# A minibinder for precorrin-2 dehydrogenase

The binder covers a patch of strands, loops and a little helix on precorrin-2 dehydrogenase from Lachnospiraceae, where leucine and tyrosine side chains lie among charged and polar neighbours. It has 71 residues and meets this surface mainly through its first helix.

Target sequence: MKKPFFPMFVDLSEKRIVIVGGGKVAARRACTLAAFASDILVASPEAEEEIHQLERDKVLKWYRGTYHESLLDKADIVLAATDDAALNEEVARCCRKRGILVNTSHKKELCDFYFPAVAIQGNVVAGITASGQDHAKARKAAGQIRLALKDLEKEDISTNE

Starting binder sequence: SAREEAERRGRIYRSLQNDYRSLNNMLKASLANGGPEDKKRAVELRAEIAETKAKIPEARRRYERALRRAQ

This is the structural model for those sequences.
């Protein structure tokens, strides 16, 4: 049996991240990444409202247009998050040629890393994956962990008097 | 504090550099795609690139000055 991926915390504050896609998956990933990264480019012909809000807040830039490989120049991390599997595979292929870490939303075997569900409370961060196969389960687990982290924070406040 | 100001100036400077690089990537993509919307976007991007580029020297100078004060 293949062993699960090892969880690592990566400093993204100076990394260049490109998200190819503007649908619900891309929006969720952009919202999650907003707490960790400051250089996010979303490339898509259309984008969900959450992406528009992040652009208005200057959290990310949105390229409204058809994908072209020049959008990946000097990227450190790419998320191929479109509904078009052939496009996601083309993006992944380009990333591999360039040595760019890539995650695809449609096929875990093309991923260099899994994109986690994230729970944040204060300075505590938890990342959760079901090995890239069950995002709903990972999101549910993150929700329960978030509640547990809130309970722990309340305990710390009470005991620090 | 002097250190907090240096960090703030550093973030401003890096943000401008990141914007400049991203805008240039977007311009290349627009030119390669070449449709009517892409040509319109390229015009807007060239203006945005020029504006961003013009801000970088002063942002760098302020950052370097803030670093010296924090030492």
């Amino acid at each position: 049996m293949k062993k699960p991926f090892f969880p690592m915390f990566v400093d993204l504050s100076e990394k260049r991240i490109v998200i190819v896609g503007g649908g619900k998956v891309a929006a969720r990933r952009a919202c999650t990444l907003a707490a960790f990264a400051s250089d996010i480019l979303v490339a898509s012909p259309e984008a969900e409202e959450e992406i528009h809000q992040l652009e208005r807040d200057k959290v990310l830039k949105w390229y409204r247009g058809t994908y072209h490989e020049s959008l990946l120049d000097k990227a450190d991390i790419v998320l191929a998050a479109t509904d078009d599997a052939a496009l996601n595979e083309e993006v992944a292929r380009c990333c591999r040629k360039r040595g760019i870490l890539v995650n695809t939303s449609h096929k875990k075997e093309l991923c260099d890393f899994y994109f986690p569900a994230v729970a944040i409370q204060g300075n505590v961060v938890a990342g959760i994956t079901a090995s890239g196969q069950d995002h709903a389960k990972a999101r549910k687990a993150a929700g329960q962990i978030r509640l547990a982290l809130k309970d722990l924070e309340k305990e710390d406040i009470s005991t620090n008097e | 504090s002097a250190r907090e100001e240096a960090e703030r100036r550093g973030r401003i400077y890096r943000s401008l550099q990141n914007d400049y690089r991203s805008l240039n990537n977007m311009l290349k993509a627009s030119l390669a795609n070449g449709g009517p919307e892409d040509k319109k976007r390229a015009v807007e991007l060239r203006a945005e690139i020029a504006e961003t580029k013009a801000k970088i020297p002063e942002a760098r100078r302020r950052y370097e000055r803030a670093l010296r004060r924090a030492q």

All structures and binding effects described here come from computation, not measurement. Each variant is made from the best design so far and compared with it.

## The middle of the first helix

The binder's Arg21 rests against the target's Arg16, putting two positive charges close together. Is binding impaired by R21D?

Prediction: Not at all; it is enhanced. Asp21 forms salt bridges with the target's Arg16 and Lys74, probably turning repulsion into attraction. The binder's Ser22 also comes to touch the target's Lys61. R21D is carried forward.

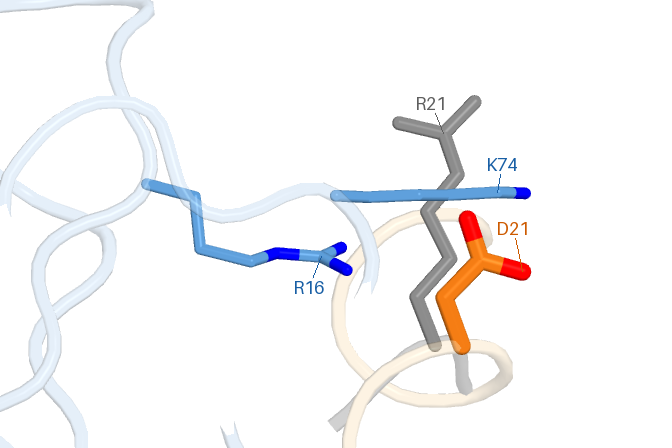
R21D, with the old side chain in gray, the new one in orange and the target's Arg16 and Lys74 in blue. The close-ups each come from a single predicted structure, whose polar contacts are dashed; some don't hold up in repeat predictions, and the text doesn't count them.

The binder's Ala29 nestles among the target's Tyr63, His68 and Leu71, and its backbone hydrogen-bonds to Ser70. Would A29L help or hurt the interaction?

Prediction: Hurt, and badly. No reliable bound arrangement emerges, so the cause is uncertain, but leucine may be too large for a space that fits a methyl group.

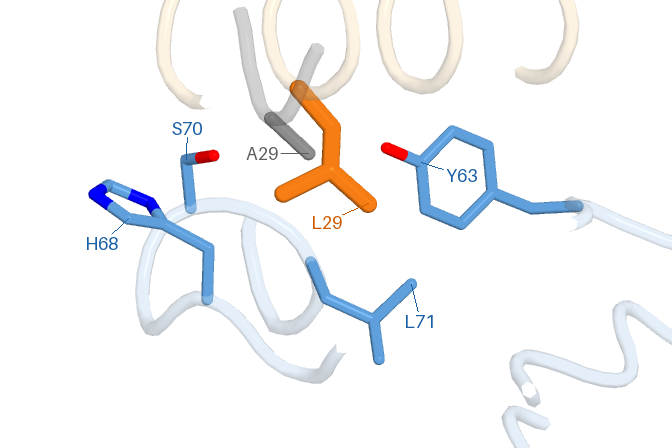
A29L beside the target's Tyr63, His68, Ser70 and Leu71.

The binder's Asn25 hydrogen-bonds to the backbone of the target's Asp73 and, through its own backbone, to Ser70. How would N25D change the interaction?

Prediction: It would weaken it greatly, leaving the binder's placement uncertain. Aspartate lacks asparagine's hydrogen-bond donor and would bring negative charge near the target's Asp73; either could be responsible.

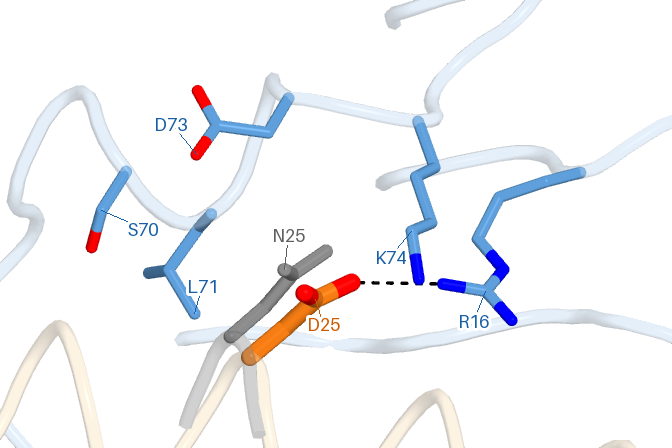
N25D with the target's Arg16, Ser70, Leu71, Asp73 and Lys74.

The binder's Asp19 lies against the target's Lys61 and forms a salt bridge with it. Does D19E improve the predicted affinity?

Prediction: No, affinity drops. Glu19 keeps both interactions, while the target's Lys61 exchanges contact with the binder's Ser22 for Leu23. These small shifts do not clearly explain the loss. Asp19 stays.

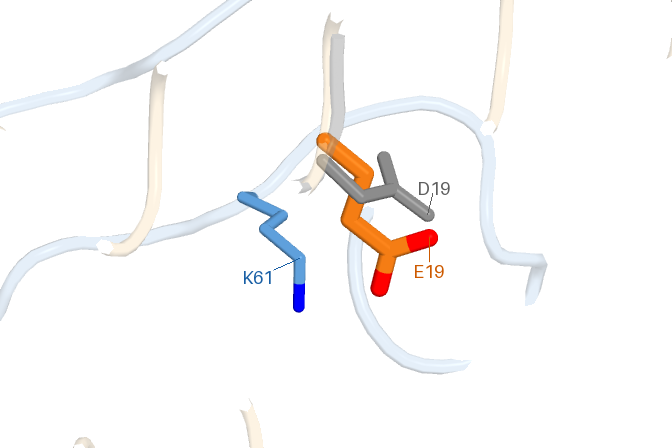
D19E next to the target's Lys61.

The binder's Ser22 touches the target's Lys61. Should I expect S22T to leave binding intact, or change it?

Prediction: Change it, for the better. Thr22 sits against the target's Leu41, and the binder's Asn18 gains side-chain hydrogen bonds to the target's Arg16 and Asp39. Threonine's extra methyl group plausibly supplies nonpolar contact with little added bulk. S22T is kept.

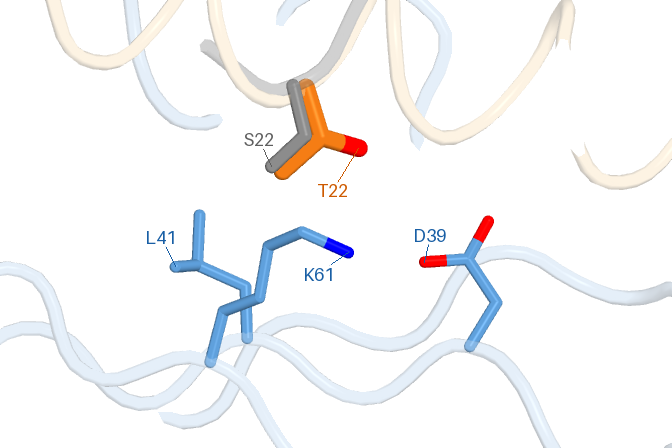
S22T among the target's Asp39, Leu41 and Lys61.

## The charged borders

The binder's Asn18 leans on the target's Arg16 and hydrogen-bonds to it and to Asp39. How does binding shift, if at all, with N18R?

Prediction: It shifts upward. Arg18 lies along the target's Glu14, Arg16 and Asp39, forming salt bridges with both acids. Their attraction apparently outweighs having another arginine nearby. N18R joins R21D and S22T.

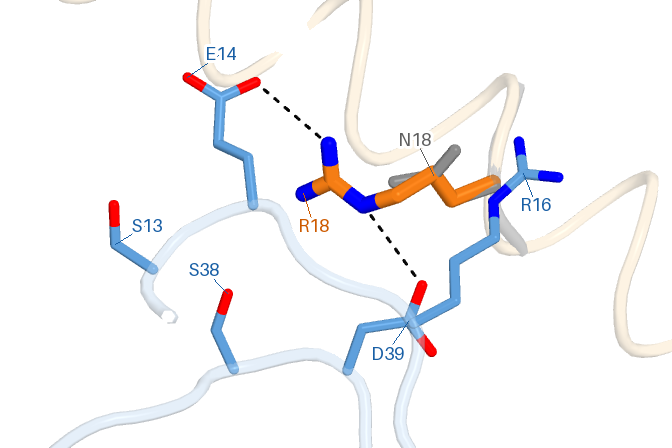
N18R with the target's Ser13, Glu14, Arg16, Ser38 and Asp39.

Farther along the helix, the binder's Lys28 touches the target's Ser70. Is binding impaired by K28R?

Prediction: No, it is roughly preserved. Arg28 trades that contact for a salt bridge with the target's Asp73, which may be worth little where water competes for the charges. Lys28 stays.

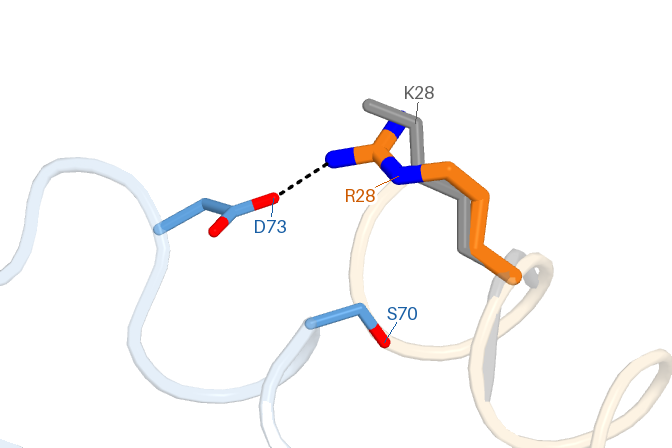
K28R beside the target's Ser70 and Asp73.

## Over the target's strands

The binder's Met26 covers the target's Leu41 and Tyr63, and the backbone of binder Ser30 hydrogen-bonds to that tyrosine. Would M26F+S30F help or hurt?

Prediction: Hurt, by a wide margin. Phe26 touches the target's Leu41, Lys61, Trp62, Tyr63 and Leu71, and Phe30 meets its Tyr63 and Arg64, but the binder's Arg18 and Asp21 lose packing. The rings may push the helix out of position, though neither can be blamed individually.

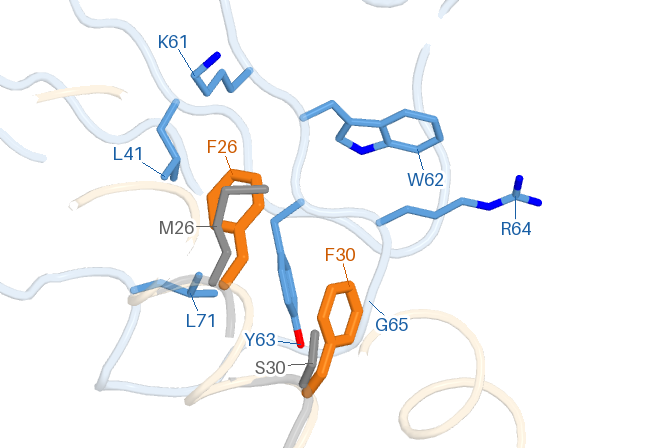
M26F+S30F with target residues including Leu41, Trp62, Tyr63, Arg64 and Leu71.

The binder's Leu23 rests on the target's Lys61. How would L23Y change the interaction?

Prediction: It would weaken it sharply. The modelled complex is too uncertain for its contacts to explain why, and the variant is set aside.

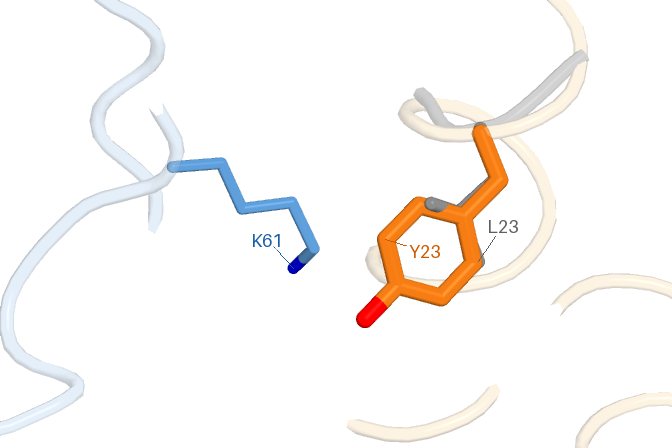
L23Y laid onto the earlier design's pose, beside the target's Lys61.

## The periphery and the acidic loops

The binder's Arg11, in the first helix, only grazes the target's Glu14, while its Asp38, in the second, just brushes the target's Tyr63. Does R11E+D38S improve the predicted affinity?

Prediction: No, affinity drops steeply, and no dependable binding mode appears. Glu11 might repel the target's Glu14, but the effects of the two substitutions cannot be separated.

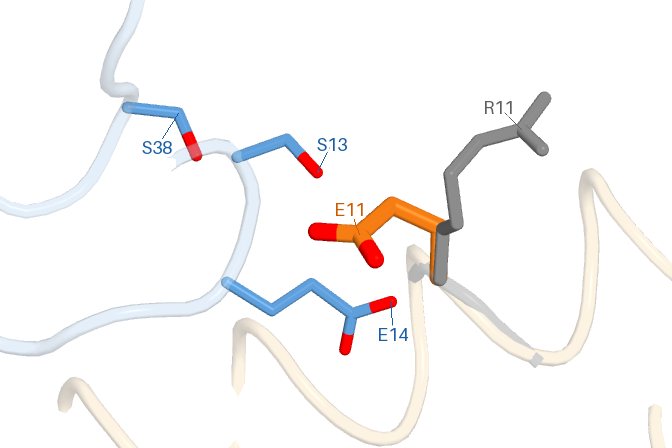
R11E laid onto the earlier design's pose, near the target's Ser13, Glu14 and Ser38.

The binder's Ser15, in the first helix, makes no lasting contact with the target. Should I expect S15R to leave binding intact, or change it?

Prediction: Leave it essentially intact. Arg15 only skims the target's Ser38 and Lys58, probably too lightly to matter. Ser15 stays.

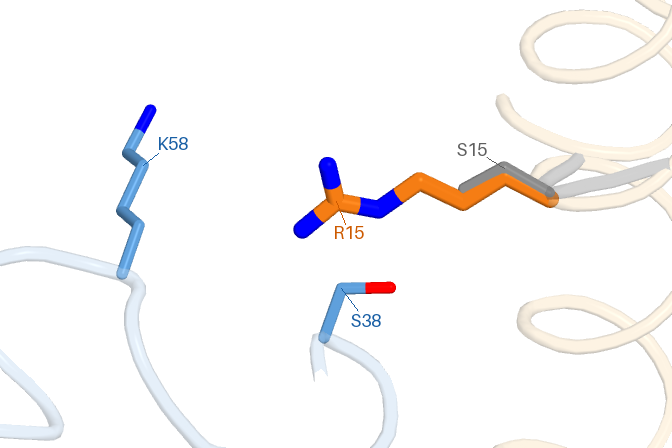
S15R near the target's Ser38 and Lys58.

The binder's Arg18 bridges the target's Glu14 and Asp39 while lying against Arg16. How does binding shift, if at all, with R18K?

Prediction: It shifts downward. Lys18 keeps the salt bridge to the target's Glu14 and hydrogen-bonds to its backbone, but merely touches Arg16 and Asp39. Arginine's broad guanidinium group seems better able to engage both acids at once.

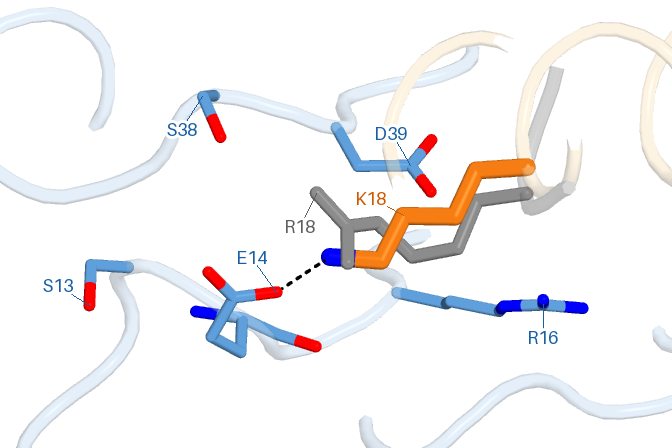
R18K with target residues including Glu14, Arg16 and Asp39.

## The basic patch

The binder's Asp21 touches the target's Arg16 and pairs with the charges of both Arg16 and Lys74. Is binding impaired by D21R?

Prediction: Yes, severely. With the starting arginine restored, the binder has no convincing position on the target, most likely because positive charges face each other again.

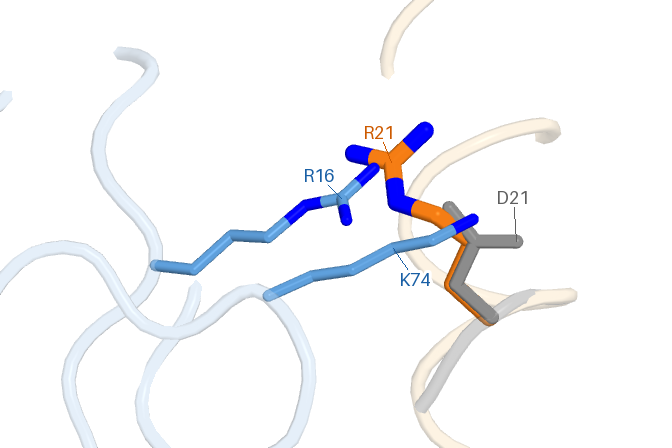
D21R laid onto the earlier design's pose, with the target's Arg16 and Lys74.

Unlike the salt-bridged Asp21, the binder's Glu37, in the second helix, has no consistent partner on the target. Would D21R+E37S help or hurt?

Prediction: Hurt, again heavily, with no trustworthy bound structure. Removing an acid outside the interface evidently fails to offset the arginine at position 21. Asp21 and Glu37 both stay.

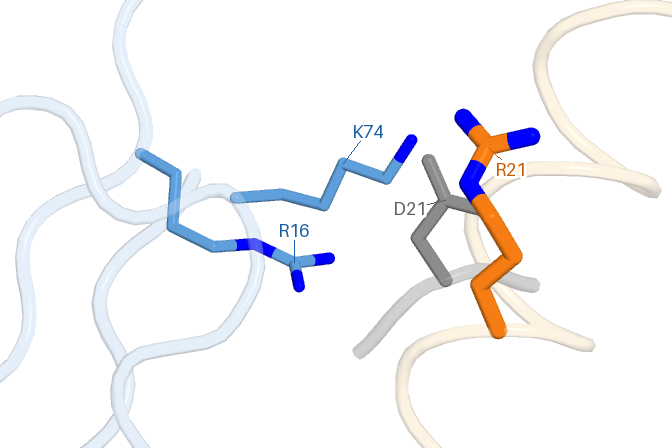
D21R, from D21R+E37S, beside the target's Arg16 and Lys74.

## Along the binding face of the first helix

The binder's Ala29 still sits among the target's Tyr63, His68 and Leu71, its backbone now hydrogen-bonded to Tyr63 as well as Ser70. With Arg18 and Thr22 in the binder, how would A29L change the interaction?

Prediction: It would weaken it greatly here too. Leu29 touches the same three side chains, but those backbone bonds vanish, as do the bonds from binder Asn25 to the target's Ser70 and Asp73. Leucine probably props the helix away from the surface.

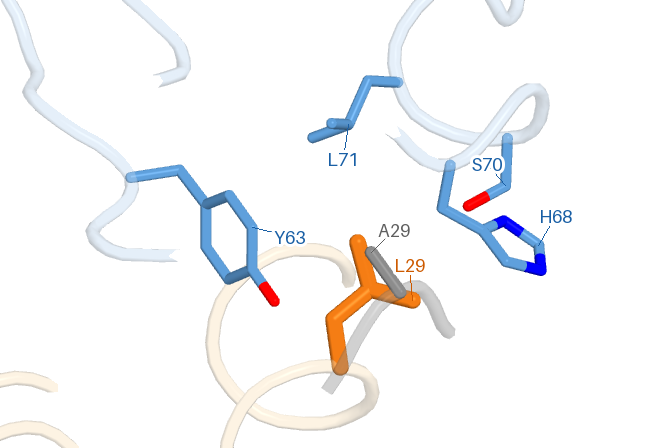
A29L among the target's Tyr63, His68, Ser70 and Leu71.

The binder's Arg18 holds salt bridges to the target's Glu14 and Asp39. Does R18Q improve the predicted affinity?

Prediction: No, affinity drops. Gln18 hydrogen-bonds to the backbone of the target's Glu14 and touches Asp39, but a neutral amide cannot form either salt bridge, which likely accounts for the loss.

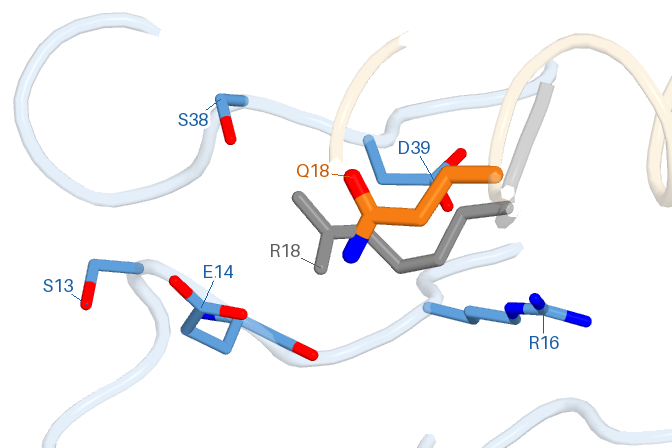
R18Q with target residues including Glu14, Arg16 and Asp39.

The binder's Asn25 is hydrogen-bonded to the target's Ser70 and Asp73. Should I expect N25Y to leave binding intact, or change it?

Prediction: Change it, much for the worse. Tyr25 lies against the target's Arg16, Asp73 and Lys74 without either bond, and binder Arg18 loses packing and its salt bridge to target Asp39. Together with N25D, this suggests that the site suits a compact, neutral hydrogen-bond donor.

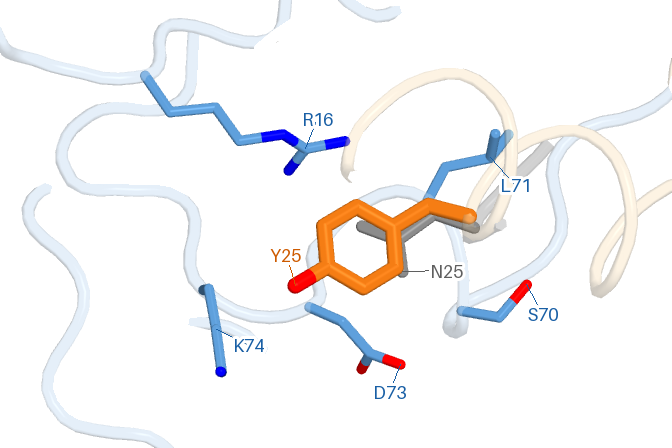
N25Y with the target's Arg16, Ser70, Leu71, Asp73 and Lys74.

The binder's Thr22 sits against the target's Leu41. How does binding shift, if at all, with T22Y?

Prediction: It shifts far downward. Tyr22 hydrogen-bonds to the target's Asp39 and touches Asp39, Ile40 and Leu41, while binder Leu23 parts from target Lys61. The contacts alone do not explain so large a loss; the ring may be too bulky for the helix to settle.

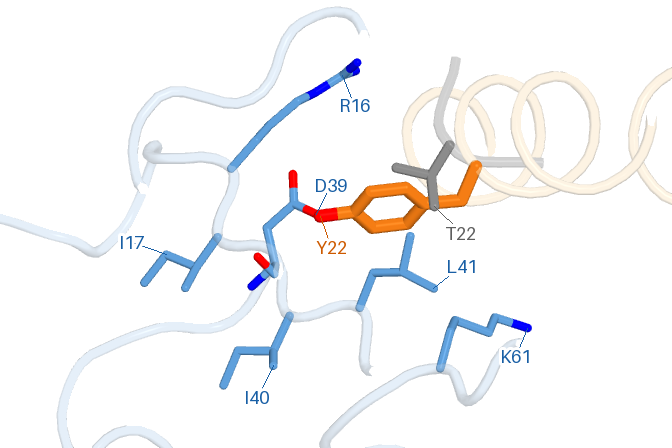
T22Y with target residues including Asp39, Ile40, Leu41 and Lys61.

## Where both helices face the strands

The binder's Leu23 touches the target's Lys61, while its Leu45, in the second helix, makes no sustained target contact. Is binding impaired by L23Y+L45Y?

Prediction: Not at all; it is enhanced. Tyr23 keeps the contact with target Lys61, binder Thr22 now touches that lysine too, and Tyr45 reaches the target's Tyr63. Because L23Y alone fares much worse, L45Y appears to make the difference, perhaps through aromatic packing. It is not tested alone, so the tyrosines may also depend on each other. Both are kept.

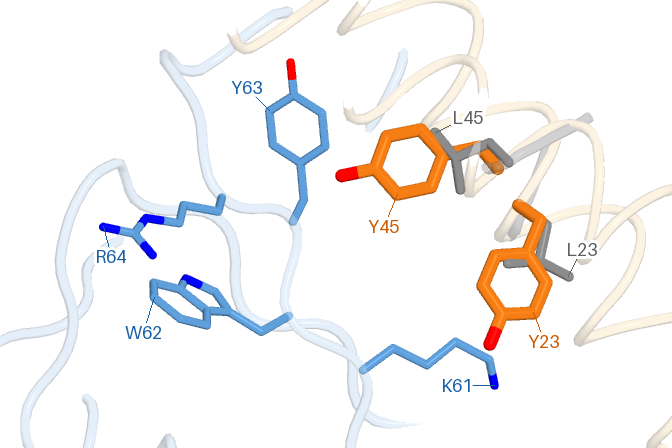
L23Y+L45Y with the target's Lys61, Trp62, Tyr63 and Arg64.

## The interface as a whole

The best design overall carries N18R+R21D+S22T+L23Y+L45Y. It is predicted to bind far better than the starting design, and its interface is modelled with confidence.

Final binder sequence: SAREEAERRGRIYRSLQRDYDTYNNMLKASLANGGPEDKKRAVEYRAEIAETKAKIPEARRRYERALRRAQ

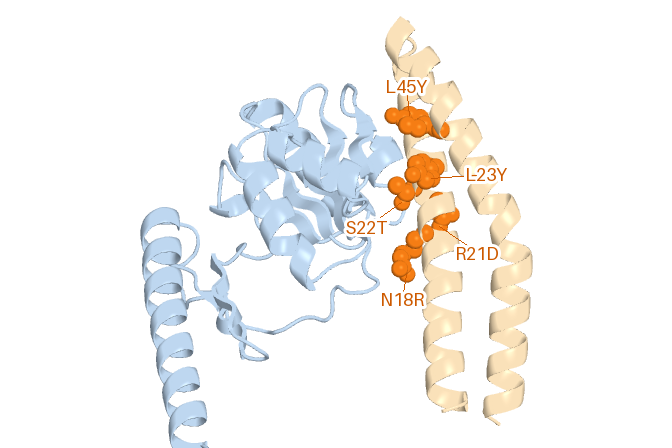
The final complex, with the target in pale blue, the binder in pale orange and side chains that differ from the start as orange spheres.

The predictions favor a binder whose charges complement the target's. Arginine at binder position 18 spans the target's Glu14 and Asp39 better than asparagine, lysine or glutamine. Aspartate at 21 pairs with the target's Arg16 and Lys74, and aspartate at 19 is preferred to glutamate beside its Lys61.

Where the first helix lies close to the target, they favor compact side chains: threonine at 22 against the target's Leu41, asparagine at 25 for hydrogen bonds to Ser70 and Asp73, and alanine at 29 among Tyr63, His68 and Leu71. Methionine at 26 and serine at 30 do better than a pair of phenylalanines, while tyrosines introduced together at 23 and 45 extend the interface over the target's strands.

The things to avoid, according to these predictions, are arginine at 21, aspartate at 25, bulky residues at 22, 25 or 29, L23Y on its own and the combination R11E+D38S. A larger side chain that touches more of this target tends to be a poor trade when it disturbs its neighbours' contacts.